The target is an archaeal Archease domain-containing protein.

Target sequence: MRKTNMKNQYTFLDHTADVLFQATAKTIEELFRQAGLATFATMTDLETVGTTEKRKFTITANTIEYLLFDFLDELLMFKDSEILFFSDFKINIQKTEEEKFQLNAVCFGEPVTEGKHDRKLDVKAITLHLFEVKEVKDGWSCQVLLDI

Starting minibinder: GLKQQIADLNEVLTGLDRQMHGVRERNAPTFIGLLEAKKKYPGNPVIEKASADEDAGFKAAKAKIPPQMKAVWEAIKKLEAELAAQ

Predicted complex (target, then binder):
Amino acid sequence: MRKTNMKNQYTFLDHTADVLFQATAKTIEELFRQAGLATFATMTDLETVGTTEKRKFTITANTIEYLLFDFLDELLMFKDSEILFFSDFKINIQKTEEEKFQLNAVCFGEPVTEGKHDRKLDVKAITLHLFEVKEVKDGWSCQVLLDI
Amino acid sequence: GLKQQIADLNEVLTGLDRQMHGVRERNAPTFIGLLEAKKKYPGNPVIEKASADEDAGFKAAKAKIPPQMKAVWEAIKKLEAELAAQ
């Protein structure tokens, strides 16, 4: 009957000074989506963020860990440079012929709007403290510590 | 020993996090102001240049720190593997 227990989800964990989250998913692309959602859920209430704006980008990295780190850091670039919040993502990840990983992202959101979006905690950096991405039975897991 | 080296490198990693924190903390008000100016005066060449220059400076500063963070993290992971093998 039961084939898999992995859920596509993120969860905030206890930490003294920063925000620590864990995400799990059935696929690596969904794991990245959950990590992106967790990052923006730290900063605002996701349900208040519309999807009228799109941003696309491509990144390449030598490892899945560095791909995730660079992906989240790029999201912060858009947040900082264009003052956007994102509330959904479409992600494709493939292994290249050079044994690297390539990510294509379409990010959905809207401009940060006073009176519409509560600004909770601003994420200043994606850190590598406690950083982990691993394949587990029936899916993927990651852990990320956000600097606030 | 290995535990002390790992602790020292984690402090270096924390310092790099603080540098990235500072880059973003200092840039946010400027980006907001330039974004508002671009909306109010679309196509203005002075505003466009100021916005492009600020963005380029931010990206240059940001690009310098992540490679250092990754290098320190690699060193930490290598030492952690050595410690686990003891």

The structures here are computed rather than measured, so every effect on binding drawn from them is a prediction.

## Step 1: Met69

Suppose Met69, in the binder's second helix, becomes Asp. Would we predict a poorer binder? Yes, a far poorer one. Methionine rests against the target's Phe69, whereas the Asp variant finds no reliable placement. A charge beside that aromatic ring is probably costly. The starting design remains the incumbent, our best so far.

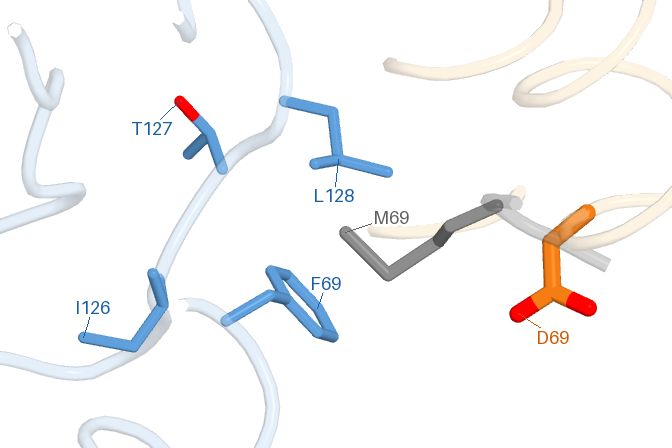
Met69 to Asp overlaid on the earlier pose, with the old side chain gray, the new one orange, and target Phe69, Ile126, Thr127 and Leu128 blue. Only one of the repeated predictions is pictured each time, with dashes for its possible hydrogen bonds; some don't hold up in repeat predictions, and the text doesn't count them.

## Step 2: Leu13

If we swap the binder's Leu13 to His, do we lose predicted affinity? Yes, it falls sharply. From the first helix, leucine nestles against target Leu128 and His129; with histidine, no convincing complex emerges. A rigid, polar ring may fit this spot poorly.

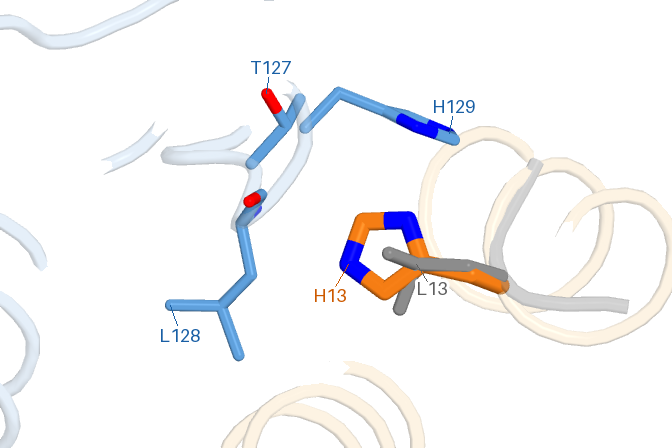
Leu13 to His on the earlier pose, beside target Thr127, Leu128 and His129.

## Step 3: Lys62

How does swapping the binder's Lys62 to Met alter modelled recognition? It improves, giving a new incumbent. This second-helix position gives up a salt bridge to target Asp73 but still touches Met77, which may prefer a nonpolar neighbour. Binder Asp17 also loses its hydrogen bond to target His129, so the contacts explain the gain poorly.

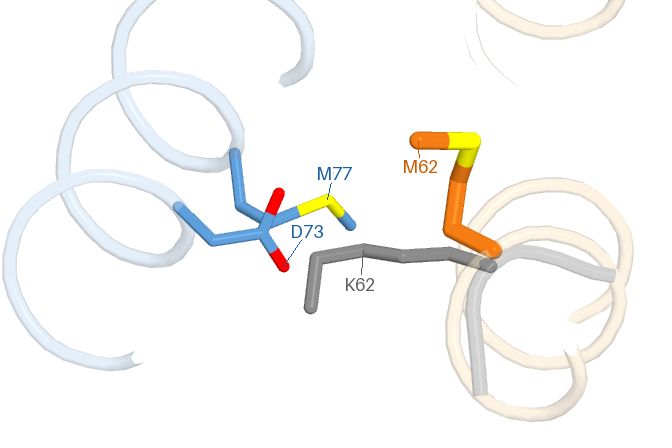
Lys62 to Met, with target Asp73 and Met77.

## Step 4: His21 and Lys70

Would you expect the binder swaps His21 to Lys and Lys70 to Phe to push affinity up or down? Neither, the prediction suggests, and the incumbent stays. Lys21 replaces a hydrogen bond to target Asp147 with a salt bridge. Phe70 loses the salt bridge to target Asp70 but adds contact with Glu65 and Leu128. These trades may cancel, though neither is tested separately.

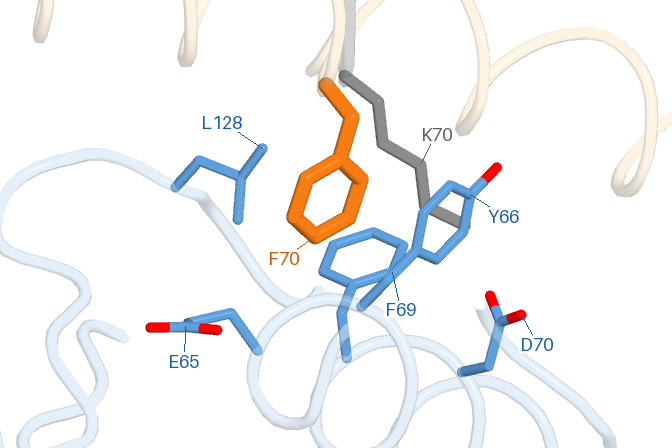
Lys70 to Phe, with target Glu65, Tyr66, Phe69, Asp70 and Leu128.

## Step 5: Arg24

Suppose we swap Arg24 to Val in the first helix. Is the binder predicted to be poorer? Yes, much poorer. Arginine forms salt bridges with target Asp73 and Asp80 and a hydrogen bond to the backbone of Lys124. Valine can do neither, and meets target Met77, Asp80 and Ser81 as the binder shifts. In this design, arginine seems to hold the binder in place.

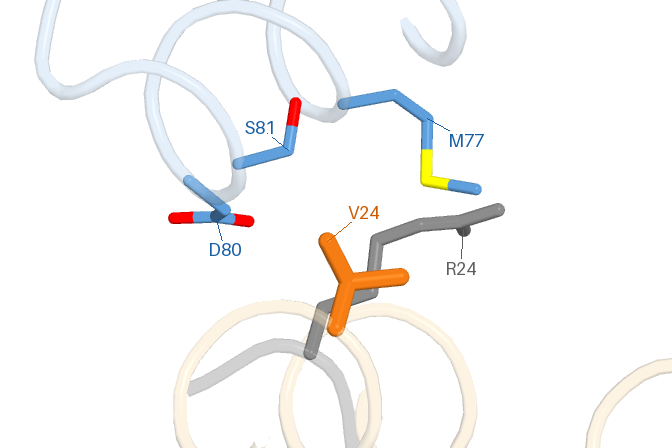
Arg24 to Val, with the old binder laid onto the new pose near target Met77, Asp80 and Ser81.

## Step 6: Trp73

If we change the binder's Trp73 to Val, does computed affinity fall? Yes, steeply. This second-helix tryptophan lies against target Glu65, Tyr66, Leu128 and Phe131 and hydrogen-bonds to the Leu128 backbone. The variant cannot be placed reliably, probably because valine is too small to cover that patch.

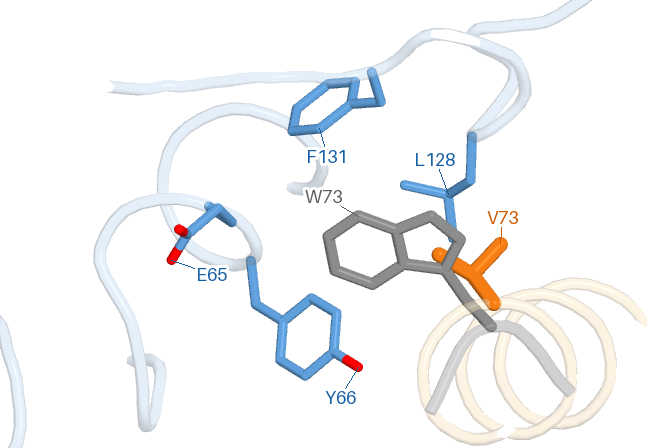
Trp73 to Val on the earlier pose, among target Glu65, Tyr66, Leu128 and Phe131.

## Step 7: Glu25 and Met69

What do the binder swaps Glu25 to Trp and Met69 to Phe do to predicted recognition? It worsens greatly. In the incumbent, Glu25 makes a salt bridge to target Lys124 and Met69 touches target Phe69. With both bulky replacements the binding arrangement is uncertain, and this step cannot tell us which is responsible.

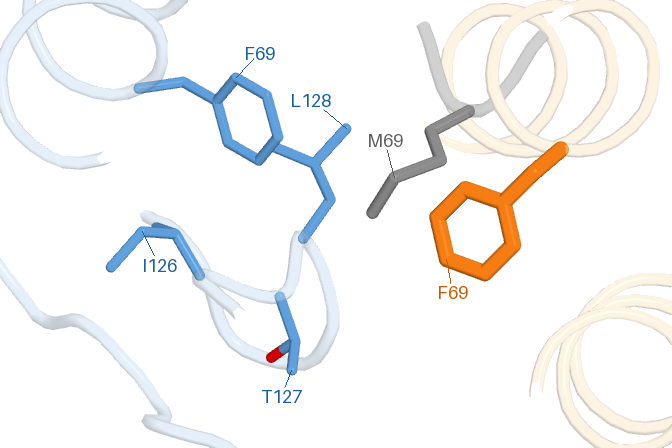
Met69 to Phe on the earlier pose, near target Phe69, Ile126, Thr127 and Leu128.

## Step 8: Arg24 and Glu25

Which way do you think the binder swaps Arg24 to Gly and Glu25 to Phe move predicted affinity? Down, a long way. The charged partners for target Asp73, Asp80 and Lys124 disappear together, and no dependable complex results. Glycine may also loosen the first helix, but we cannot separate these effects.

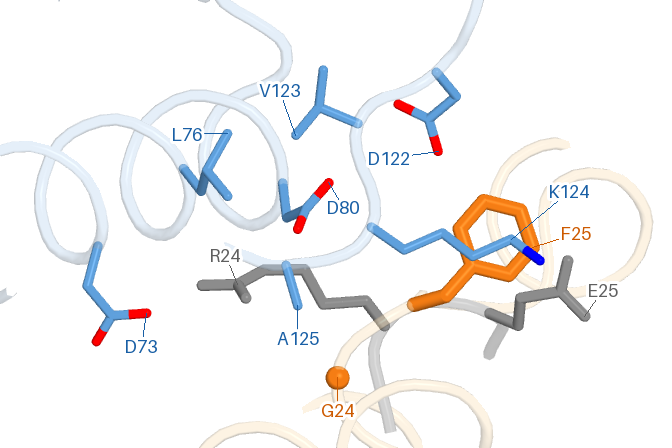
Arg24 to Gly and Glu25 to Phe, with target residues including Asp73, Asp80 and Lys124.

## Step 9: Pro66

Imagine swapping Pro66 to Ile in the second helix. Would the binder be poorer? No, it is predicted to be better, and becomes the incumbent, keeping Met62. Both residues touch target Phe69, but isoleucine offers a hydrophobic surface without proline's tendency to disrupt helices, a plausible advantage. Elsewhere, binder Asp17 regains its hydrogen bond to target His129, while binder Glu25 loses its salt bridge.

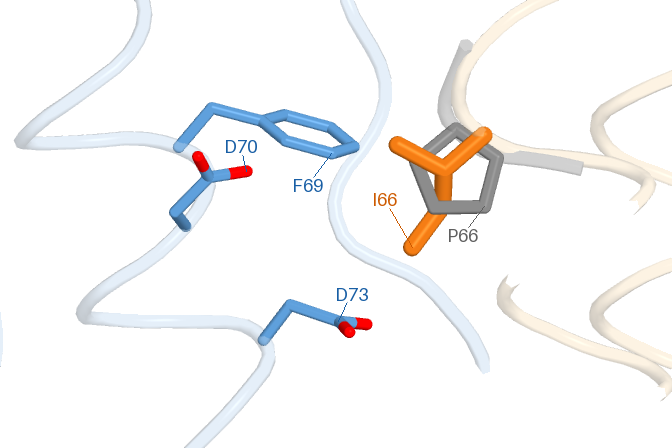
Pro66 to Ile, with target Phe69, Asp70 and Asp73.

## Step 10: Glu25

If we swap the binder's Glu25 to Trp alone, do we lose affinity? Yes, the predicted loss is large. Either residue touches target Lys124, and the salt bridge is already absent, so the contacts do not explain it. This swap might account for step 7, leaving phenylalanine at binder position 69 an open question.

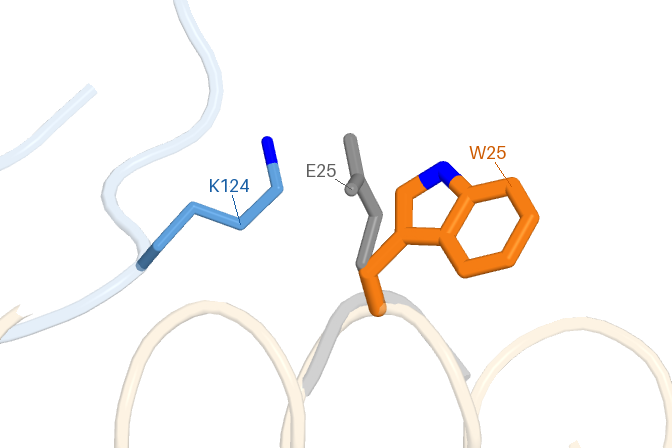
Glu25 to Trp, beside target Lys124.

## Step 11: Phe58

How does changing the binder's Phe58 to Lys affect modelled recognition? It worsens. The ring, on the second helix, leans on target Met77 and Asp80. Lysine gains a salt bridge to Asp80 but leaves Met77, suggesting that the charge pair does not repay the lost nonpolar contact.

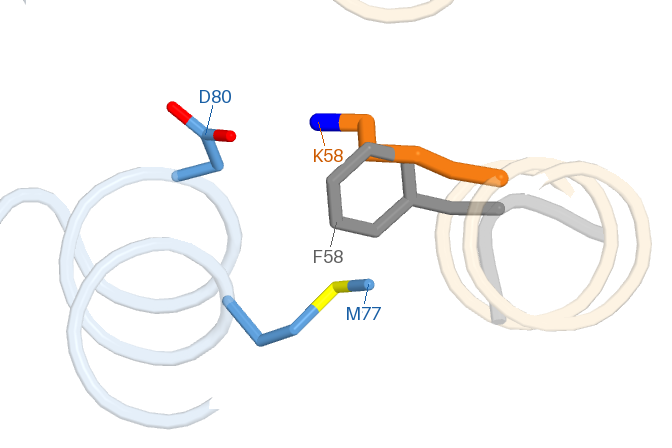
Phe58 to Lys, with target Met77 and Asp80.

## Step 12: Asp17

What is your guess for the binder's Asp17 to Thr: affinity up or down? Neither, by prediction, so the incumbent keeps Asp17. Threonine still touches target Thr127 from the first helix and reaches Asp147, but drops the hydrogen bond to His129. That bond appears dispensable.

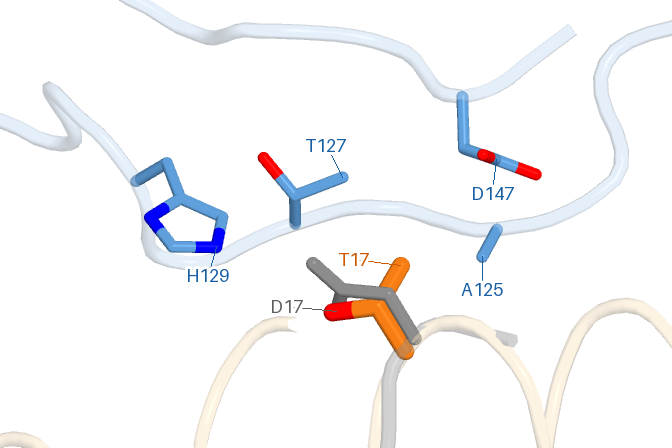
Asp17 to Thr, with target Ala125, Thr127, His129 and Asp147.

## Step 13: Leu13

Suppose the binder carries Leu13 to Asp. Should we expect poorer binding? Yes, far poorer in the prediction. Aspartate loses target Leu128 and only grazes His129. Together with the histidine result, this suggests that the position needs a hydrophobic side chain.

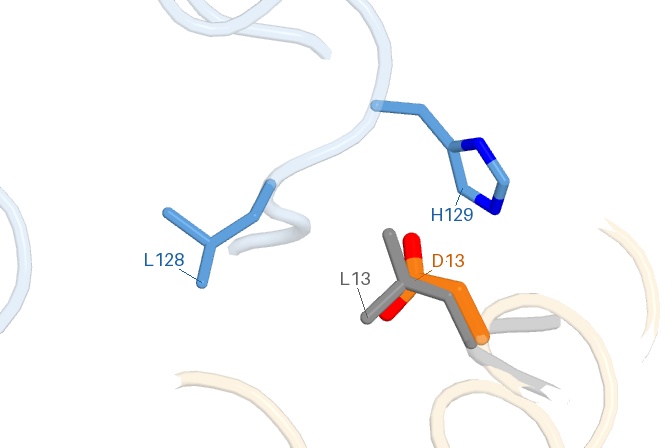
Leu13 to Asp, with target Leu128 and His129.

## Step 14: Glu25

Does swapping the binder's Glu25 to Pro cost computed affinity? Yes, a great deal. Glutamate touches target Lys124, while the proline variant has no trustworthy placement. Proline may distort the first helix, although that would not explain why tryptophan also fares badly.

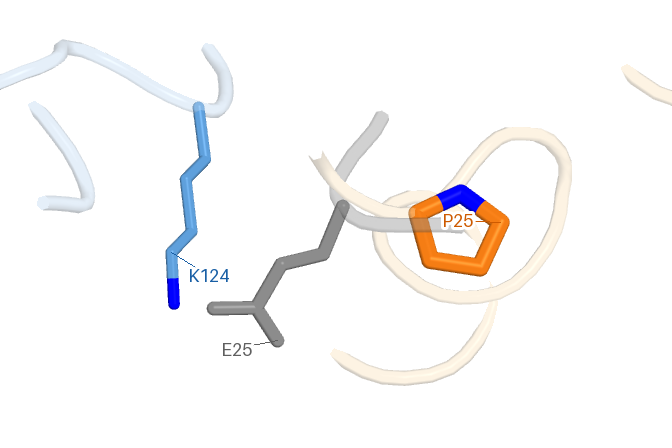
Glu25 to Pro, beside target Lys124.

## Step 15: Arg24 and Asp55

How do the binder swaps Arg24 to Val and Asp55 to Leu alter predicted recognition? It improves, and both join the incumbent. Val24 gives up arginine's salt bridges and touches only target Lys124. In the second helix, Asp55 merely brushes target Ser81, whereas Leu55 settles against Met77.

Why the contrast with step 5? Added hydrophobic contact may make arginine unnecessary. But the binder now also carries Ile66, and Leu55 is never tested alone, so no single swap earns the credit.

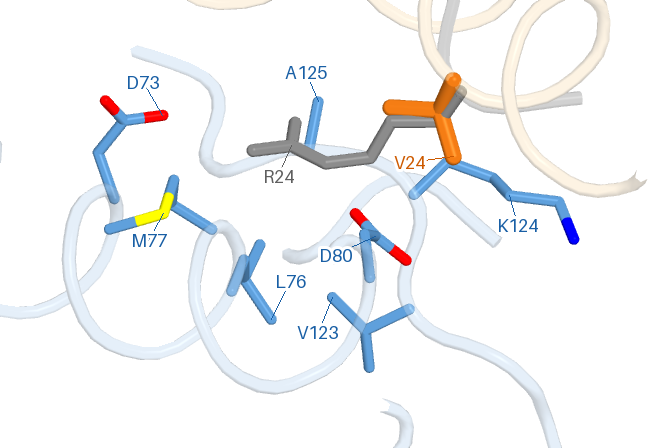
Arg24 to Val, with target residues including Asp73, Met77, Asp80 and Lys124.

## Step 16: His21

Would you say the binder's His21 to Tyr raises or lowers predicted affinity? It lowers it. Both rings reach target Lys124 from the first helix, but tyrosine trades the hydrogen bond to Asp147 for one to the Ile148 backbone. Lysine keeps a link to Asp147 in step 4, so that may be the more useful partner.

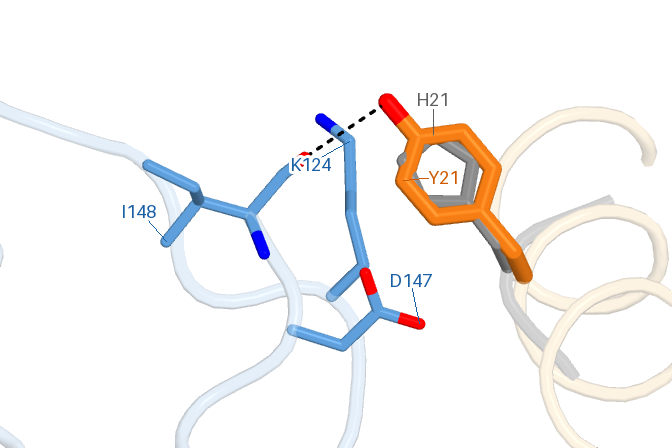
His21 to Tyr, with target Lys124, Asp147 and Ile148.

## Step 17: Asp17

Suppose we swap the binder's Asp17 to Asn. Is it then a poorer binder? No, it is predicted to be about as good, and the incumbent stands. Asparagine stays against target Thr127 and hydrogen-bonds to Asp147 instead of His129. As with threonine, the negative charge seems unnecessary.

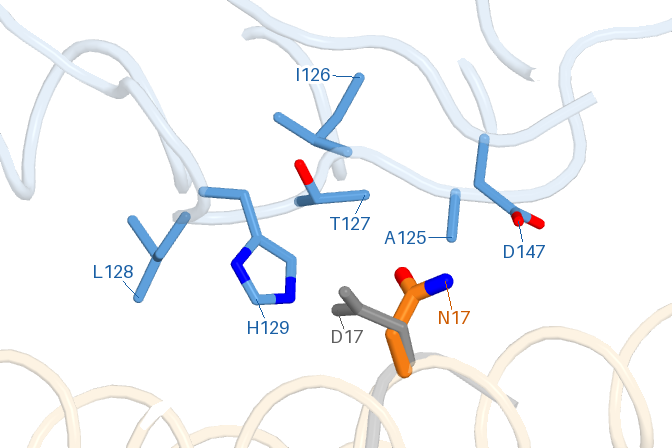
Asp17 to Asn, with target residues including Thr127, His129 and Asp147.

## Step 18: Trp73

If we swap the binder's Trp73 to Phe, do we lose modelled affinity? No, it is roughly kept, and the incumbent is unchanged. Phenylalanine lacks the hydrogen bond to the target's backbone but touches its Tyr66, Leu128 and Phe131, while binder Lys77 gains a salt bridge to target Glu65. Recalling valine, we can infer that aromatic bulk matters more than the hydrogen bond.

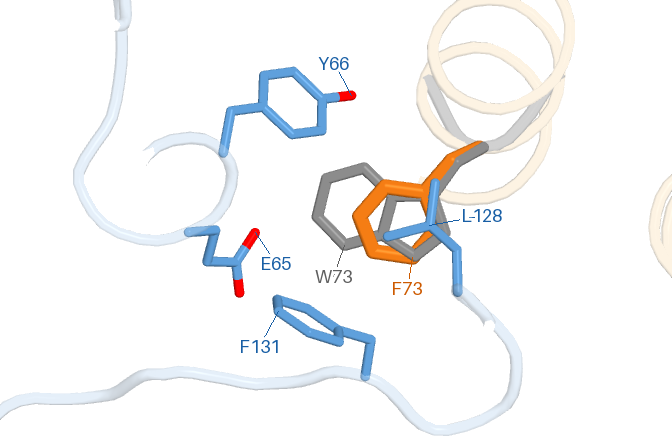
Trp73 to Phe, among target Glu65, Tyr66, Leu128 and Phe131.

## What does this target want?

The best design in the series is the incumbent from step 15, carrying Arg24 to Val, Asp55 to Leu, Lys62 to Met and Pro66 to Ile. It is predicted to bind far better than the start, with a confidently modelled interface.

Final sequence: GLKQQIADLNEVLTGLDRQMHGVVERNAPTFIGLLEAKKKYPGNPVIEKASADELAGFKAAMAKIIPQMKAVWEAIKKLEAELAAQ

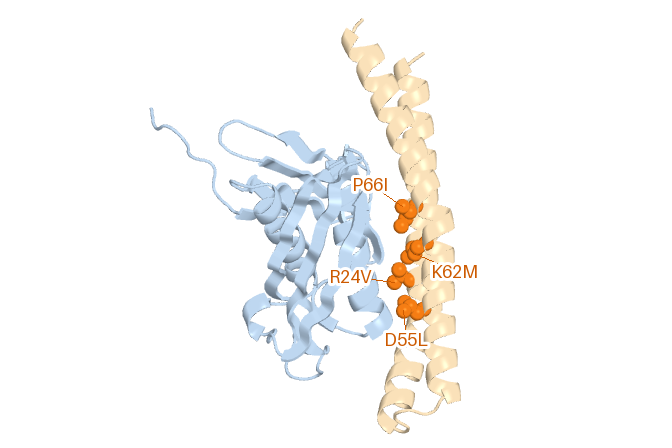
The final complex, with the target pale blue, the binder pale orange and side chains that differ from the start as orange spheres.

The predictions favor nonpolar cover around the target's Tyr66, Phe69 and Leu128, supplied by binder Leu13, Ile66, Met69 and an aromatic ring at 73. Near target Met77, they favor binder Phe58 and Leu55, the latter tested only alongside Val24. They also prefer Met to Lys at binder position 62, although it no longer touches the target in the final complex.

Among the binder's polar positions, they favor His21 facing target Asp147 and accept Asp, Thr or Asn at 17. They also favor keeping Glu25, for reasons the contacts do not reveal.

What should the binder avoid? The predictions argue against polar residues at 13, Asp at 69, Lys at 58, Tyr at 21, a small side chain at 73, and Trp or Pro at 25. They support replacing Arg24 only in the design that also has Leu55 and Ile66, so judge each swap in the company it keeps.